The target is a sigma factor-like helix-turn-helix DNA-binding protein from Streptomyces lydicus.

Target sequence: MTASLGYTAFRLLYEDVYLTYAERRLGDRQAASGAVLAAFGALSAVWGEVLSSSSPAAIAWQVLDHAVCAGRPECGTAQGVDALRDVLPAEQADAVLIHRCMGMSVREAAALMGIEESTLAALLRMAERNLPRG

Starting minibinder: MIEKEIEEFKKFVIEQGEKAKGISETIYKIFAQLAKKIFEALEEMKEKGASDEFIKKQIKAYKKEIEEFIEEAEKN

A model of the two together, with the target as the first chain:
Amino acid sequence: MTASLGYTAFRLLYEDVYLTYAERRLGDRQAASGAVLAAFGALSAVWGEVLSSSSPAAIAWQVLDHAVCAGRPECGTAQGVDALRDVLPAEQADAVLIHRCMGMSVREAAALMGIEESTLAALLRMAERNLPRG
Amino acid sequence: MIEKEIEEFKKFVIEQGEKAKGISETIYKIFAQLAKKIFEALEEMKEKGASDEFIKKQIKAYKKEIEEFIEEAEKN
């Protein structure tokens, strides 16, 4: 499959926000760039399946998360960078990171993760209960 | 001549965009970005003096790309 216009359009739409997220997760610009390249490479390889799925955004988000997890240093020297996931379930940690740290609206964050706005709002409320302060 | 072809293509793109919107917001956003790139490419071809026949050929190719995108997205 050559780089279809659909895949290229998807990459242009999401690449910058994926890089921002990955850098905040990994604390290293080079590691973030590598993770995002790996994610788009995987998505390109199965683009037809992504496009025909019930939620292309959710699949792409899962592929990105996998690539970011694979890019983490083994003994984790990124002090505090991935600390949200130490104290919150992964989805709650991502909701907080995207909405509060990256400044995306609830609607934008939900769309990025491929979930409903109501689900994201619930994740943020649950995260607030689990975090010690505001 | 080419202007009429471009106007018919714009109408086609609008119709396909309604299909994309009916599938999902994500598919619609991807389609909108795809359409943006297509019309930017057509404008660049006109600026560089591409022939009407070349542009008409590209429009046919773009229509096929759009149809394949929508057809694939509709499978779910």

Every structure and binding outcome here is predicted by computation; none is measured.

## Mutant 1: E25D, F69W, E72W

The parent, meaning the best design so far, is initially the starting binder. Its E25, on helix 2, forms a salt bridge with target R107. On helix 3, F69 rests against target G6 and L51, and E72 against G48, L51 and S52. Together the swaps sharply reduce predicted binding, leaving no reliable model of the complex. Two tryptophans may crowd the surface around target L51, though neither is tested alone.

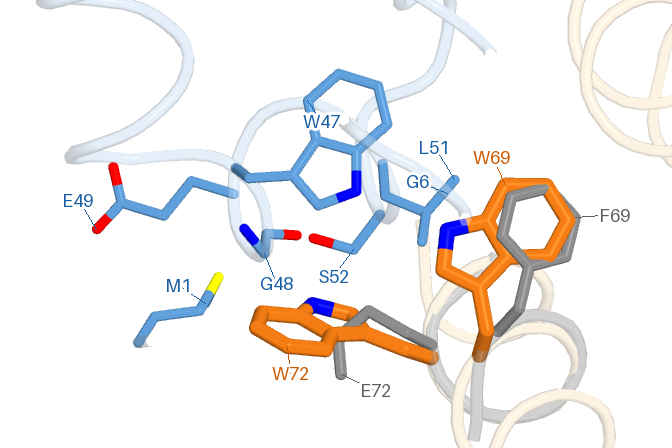
E72W and F69W overlaid on the parent's pose near target G6, G48, L51 and S52, with old side chains gray, new ones orange and target residues blue. Each close-up shows one of several predicted models, with close polar atoms joined by dashes; the text goes by what most predictions agree on, which may be fewer bonds.

## Mutant 2: E65S, K75R, N76D

Binder E65 lies against target L5, K75 grazes S52, and the terminal N76 meets loop residues S53 and S54. With the parent as baseline, predicted affinity falls steeply. The binder cannot be placed with confidence, so the cause stays open.

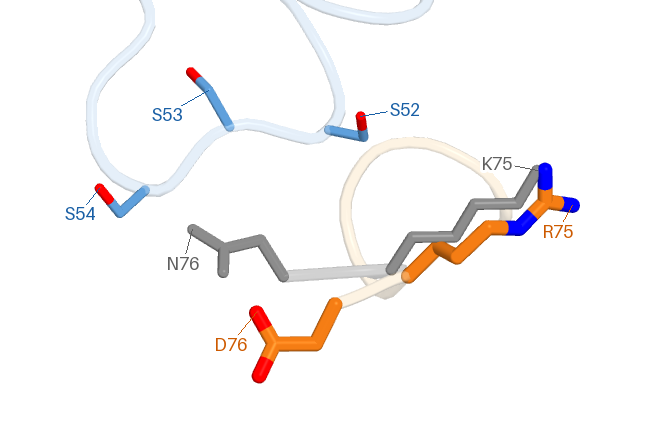
N76D and K75R overlaid on the parent's pose beside target S52, S53 and S54.

## Mutant 3: T26E

T26, on binder helix 2, only brushes target Y14, P56 and A57. The modelled interaction strengthens, and this mutant becomes the parent. E26 lies against target S55 and A57, hydrogen bonding to S55 and the A57 backbone. Binder K29 gains contact with target L13, while E25 loses its salt bridge. Glutamate probably reaches hydrogen bond donors that the shorter threonine cannot.

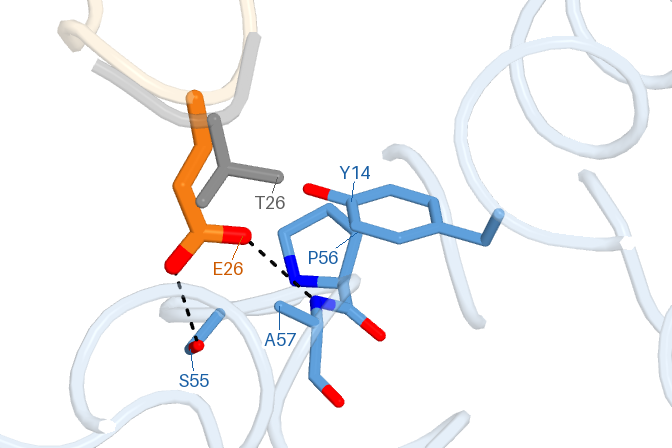
T26E with target Y14, S55, P56 and A57.

## Mutant 4: F54Y, E65H, E72N

On binder helix 3, F54 has no lasting target contact, E65 touches target L5, and E72 touches G48 and L51. The predicted effect is a large loss of binding. Y54 stays off the interface, H65 keeps target L5, and N72 keeps only L51; the E25 salt bridge returns. Removing two negative charges may matter, but these modest contact changes do not explain so large a drop.

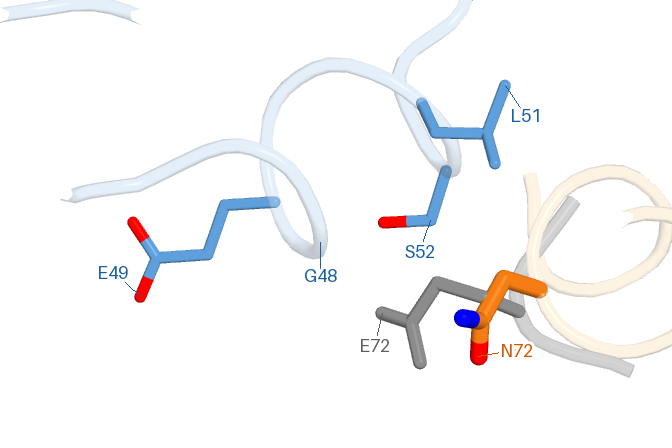
E72N with target G48, E49, L51 and S52.

## Mutant 5: K75M

K75, near the binder's C-terminus, makes glancing contact with target S52. Measured against the parent's prediction, the swap lowers computed affinity. M75 touches S52 just as lightly, so the contacts offer no explanation. Lysine's positive charge may help stabilize this end of the helix.

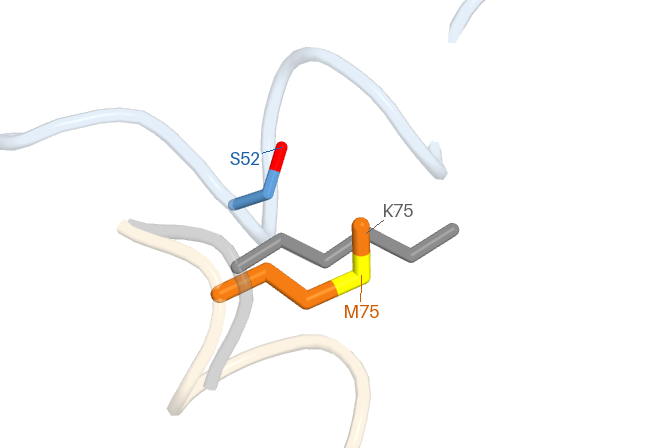
K75M beside target S52.

## Mutant 6: Q33Y

Q33, on binder helix 2, sits against target A9, L12 and L13. The predicted interaction is greatly weakened. Y33 keeps those partners and binder E26 picks up target P56, but K37 loses target L12 and I38 loses L5. The bulky ring may lever the next stretch of helix away from the target.

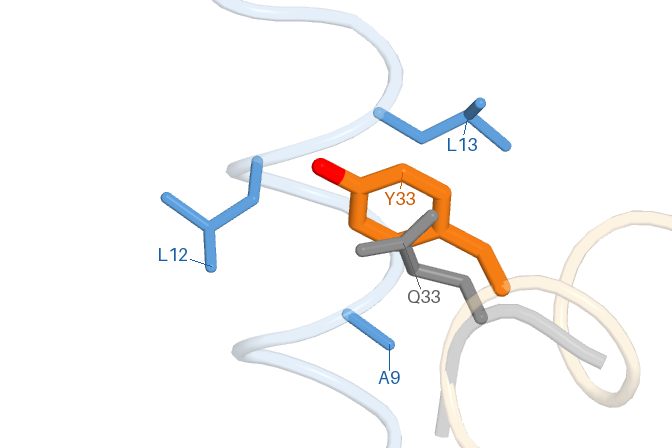
Q33Y against target A9, L12 and L13.

## Mutant 7: K37D

Binder K37 leans on target L12. Reversing its charge does essentially nothing to predicted binding, and the parent stays. D37 only skims target A9 and L12, and binder N76 loses a backbone hydrogen bond with target S52. Neither lysine's charge nor its reach seems essential here.

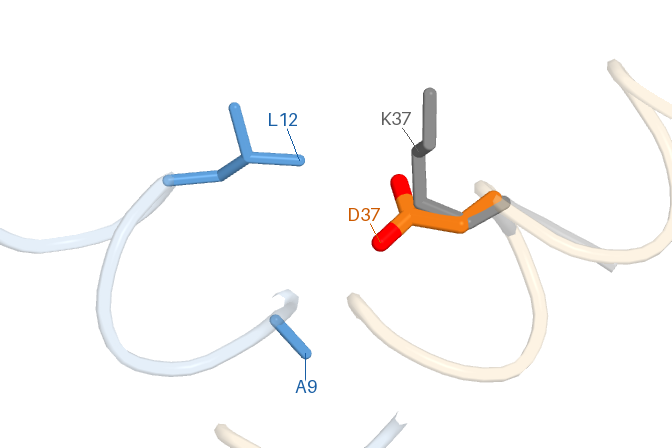
K37D near target A9 and L12.

## Mutant 8: E26L, K29W, I30Y

On binder helix 2, E26 hydrogen bonds to target S55 and A57, K29 touches L13, and I30 touches F10 and P56. Expected affinity drops far below the parent's, and no dependable pose emerges. Leucine cannot make glutamate's side-chain hydrogen bonds, and the aromatics may be too large; their effects cannot be separated.

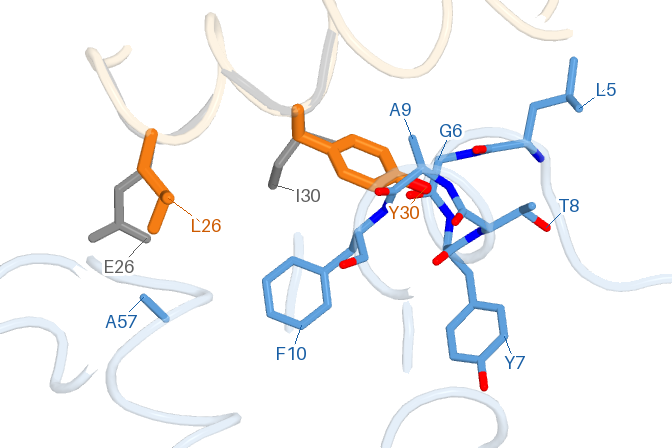
E26L and I30Y overlaid on the parent's pose near target G6, A9, F10 and A57.

## Mutant 9: E26D, A73M, N76K

Binder E26 bonds to target S55 and A57, A73 sits against L51, and N76 touches S53 and bonds to the backbone of S52 and S54. The modelled interaction is much weaker, with the binder's position uncertain. Aspartate may fall short of glutamate's partners, or methionine may overfill alanine's space.

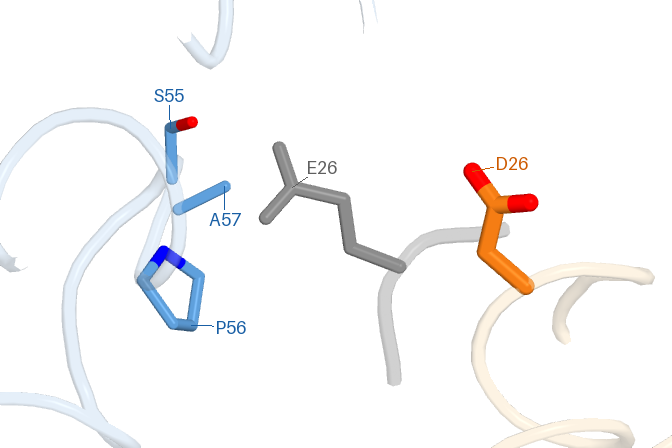
E26D with target S55, P56 and A57.

## Mutant 10: F69V

Binder F69 spans target G6 and L51. This swap alone cuts predicted binding severely and yields no trustworthy complex. Glycine has no side chain, leaving room that a flat ring can cover and a small, branched valine probably cannot.

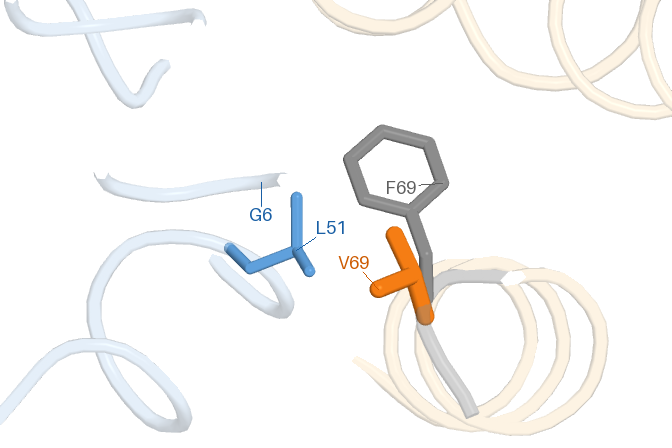
F69V overlaid on the parent's pose at target G6 and L51.

## Mutant 11: F69L

The same binder phenylalanine, over target G6 and L51, becomes leucine. Predicted affinity falls, though less than with valine. L69 holds target L51 but not G6, while binder K29 loses target L13 and I38 loses L5. Hydrophobicity alone appears insufficient: the ring's reach and shape seem to help seat the binder.

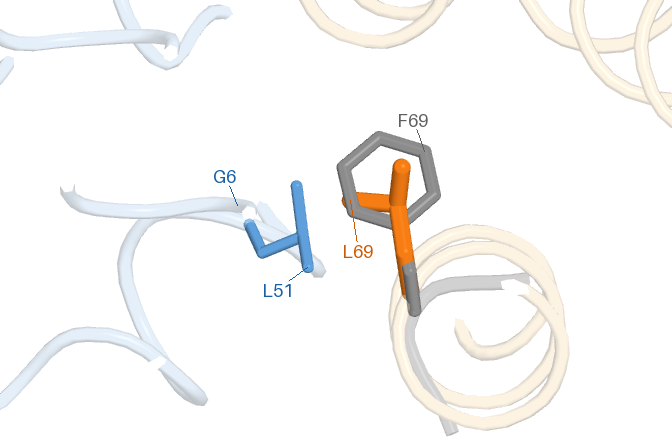
F69L with target G6 and L51.

## Mutant 12: L34W

L34, on binder helix 2, nestles against target L5. In the mutant, the computed interaction is greatly weakened and no pose is convincing. Binder I38, Y62 and E65 also surround target L5, probably leaving too little room for tryptophan.

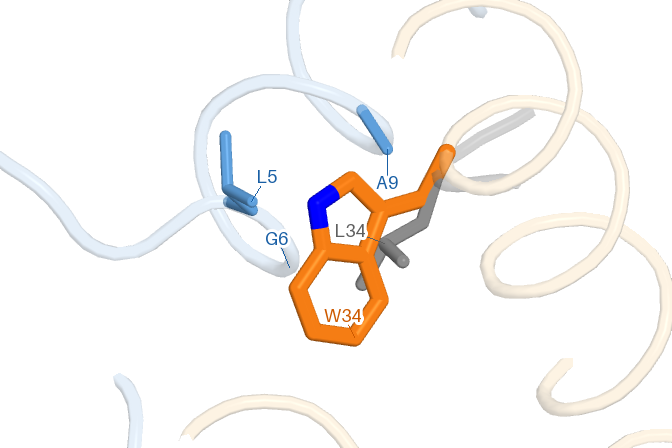
L34W overlaid on the parent's pose near target L5, G6 and A9.

## Mutant 13: Q33V, K37V, K46L

Along binder helix 2, Q33 touches target A9, L12 and L13, K37 touches L12, and K46 has no steady partner. The swaps improve predicted binding, and all three pass into the new parent. V33 retains glutamine's contacts, V37 grazes target L12, and L46 stays off the interface; binder K29 loses target L13. A compact hydrophobe at 33 plausibly suits this nonpolar patch, but no swap can be credited individually.

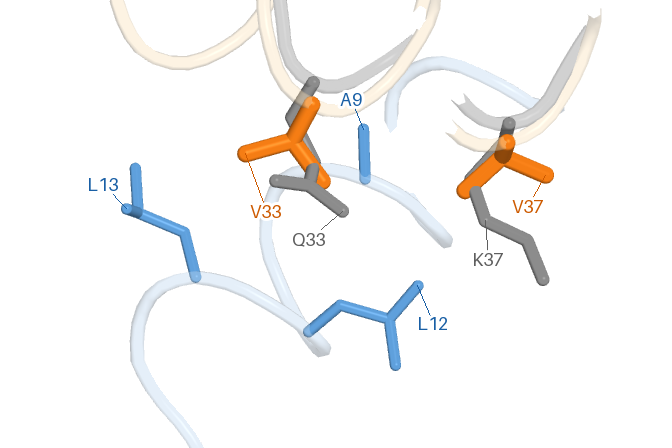
Q33V and K37V against target A9, L12 and L13.

## Mutant 14: Y62M

Y62, on binder helix 3, touches target L5. Predicted affinity stays near baseline, and the swap is not kept. M62 makes no lasting contact, while binder I30 gains target A9 and N76 bonds to the target S54 backbone. The ring seems dispensable, perhaps because these gains offset its loss.

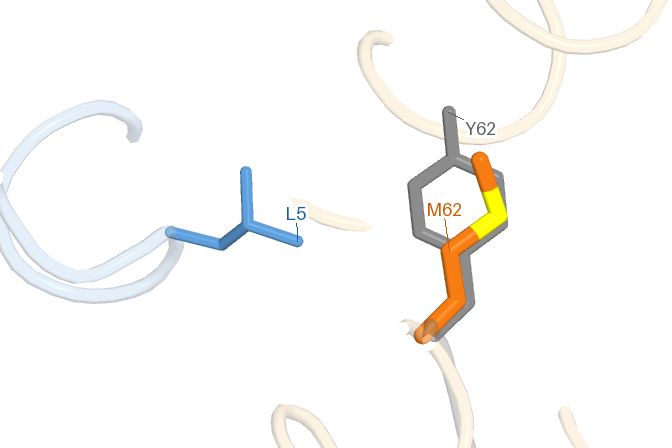
Y62M near target L5.

## Mutant 15: V37L, Y62F, A73F

Binder V37 skims target L12, Y62 meets L5, and A73 meets L51. The predicted interaction weakens drastically, with no credible placement. Since positions 37 and 62 tolerate other swaps, crowding by phenylalanine at 73 is the likeliest cause, though unproven.

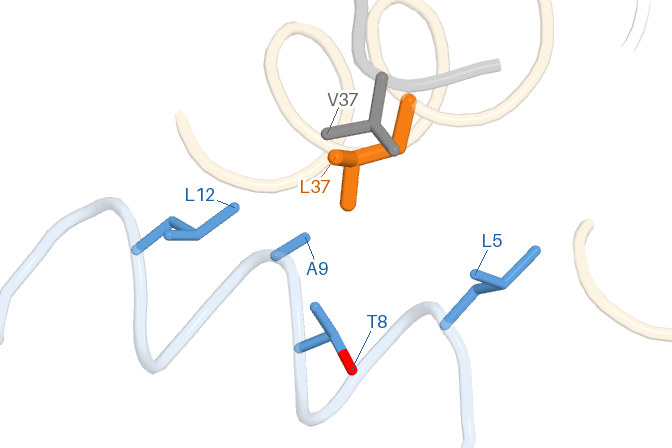
V37L with target L5, T8, A9 and L12.

## Mutant 16: E26N, I30L, K75N

Binder E26 bonds to target S55 and A57, I30 rests on F10, and K75 brushes S52. The result is a steep reduction in predicted binding and an unresolved pose. Asparagine lacks glutamate's length and charge, but changing K75 also hurts on its own, and I30L may contribute.

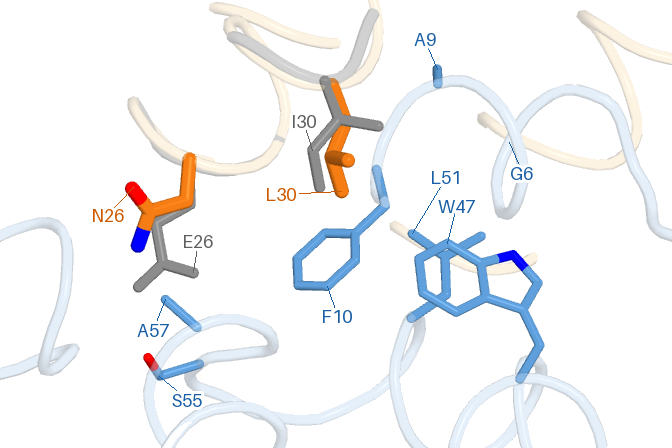
E26N and I30L overlaid on the parent's pose near target F10, S55 and A57.

## Mutant 17: E25D

In this parent, binder E25 forms its salt bridge with target R107. Shortening it keeps predicted affinity about level, and the parent stands. D25 has no steady target contact, suggesting that the bridge adds little and that mutant 1 suffers mainly from one or both tryptophans.

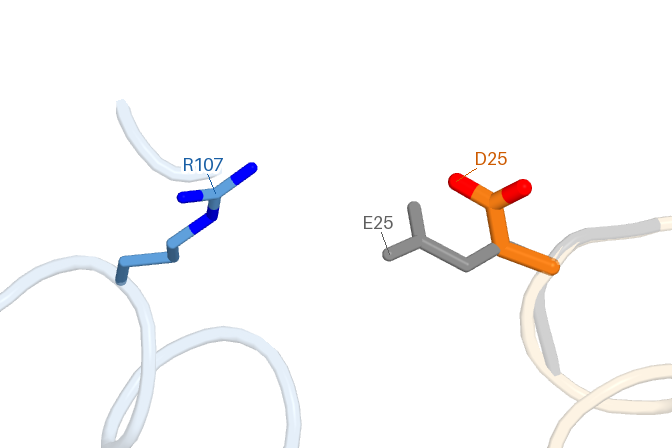
E25D near target R107.

## Mutant 18: E26Q, I27E, A73L

Binder E26 bonds to target S55 and A57, I27 lightly touches L51 and P56, and A73 abuts L51. The modelled interaction is far weaker and its geometry uncertain. Losing the charge at 26, adding one beside nonpolar residues at 27, or enlarging 73 could each be responsible.

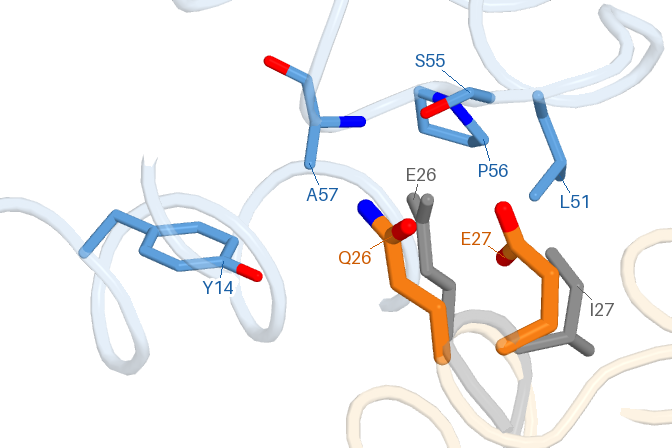
E26Q and I27E overlaid on the parent's pose near target L51, S55, P56 and A57.

## Mutant 19: E25P, L34M, E72D

Binder E25 pairs with target R107, L34 touches L5, and E72 lies along G48, L51 and S52. Predicted binding is essentially unchanged, so the parent is retained. P25 loses the bridge, M34 reaches target L5 and A9, and D72 keeps L51 and gains a backbone hydrogen bond with S52. Binder E26 adds target P56, and K29 regains L13. Flexible methionine apparently fits where tryptophan does not, though gains and losses may cancel.

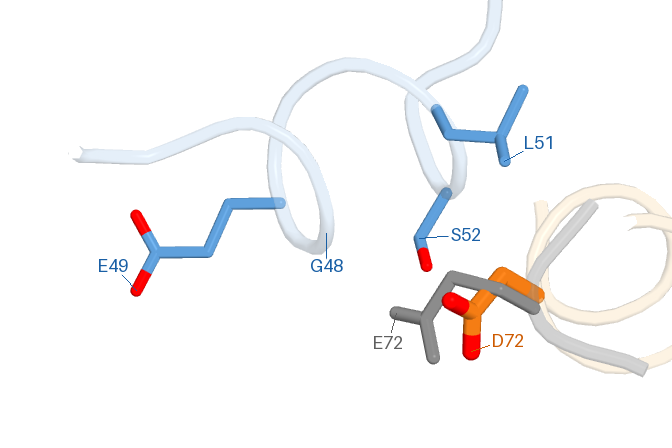
E72D with target G48, E49, L51 and S52.

## What the target wants

The best design is mutant 13, carrying T26E, Q33V, K37V and K46L. It is predicted to bind far better than the start, with a confidently modelled interface.

Final sequence: MIEKEIEEFKKFVIEQGEKAKGISEEIYKIFAVLAKVIFEALEEMLEKGASDEFIKKQIKAYKKEIEEFIEEAEKN

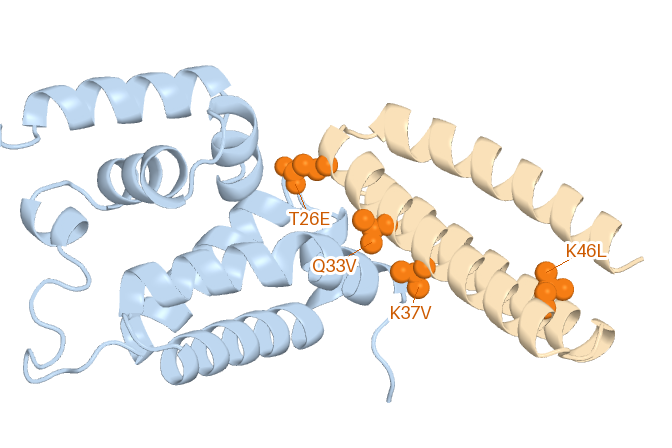
The final complex, with the target pale blue, the binder pale orange and side chains that differ from the start as orange spheres.

The predictions favor a closely fitted, largely nonpolar face on binder helices 2 and 3, with a polar anchor. That anchor is glutamate at 26, bonding to target S55 and the A57 backbone. Phenylalanine at 69 covers target G6 and L51, and smaller hydrophobes serve less well. Valine at 33 suits target A9, L12 and L13, while leucine or perhaps methionine at 34 joins binder I38 and E65 around target L5.

On weaker evidence from combined swaps, the models favor keeping binder I30 against target F10, and an acidic residue at 72 and a small alanine at 73 beside target L51. Binder K75 is worth retaining despite its slight contact. Positions 25, 37 and 62 offer more freedom. The predictions chiefly argue against bulky aromatics at 33 and 34 and against shrinking F69, and more tentatively against enlarging A73 or replacing E26.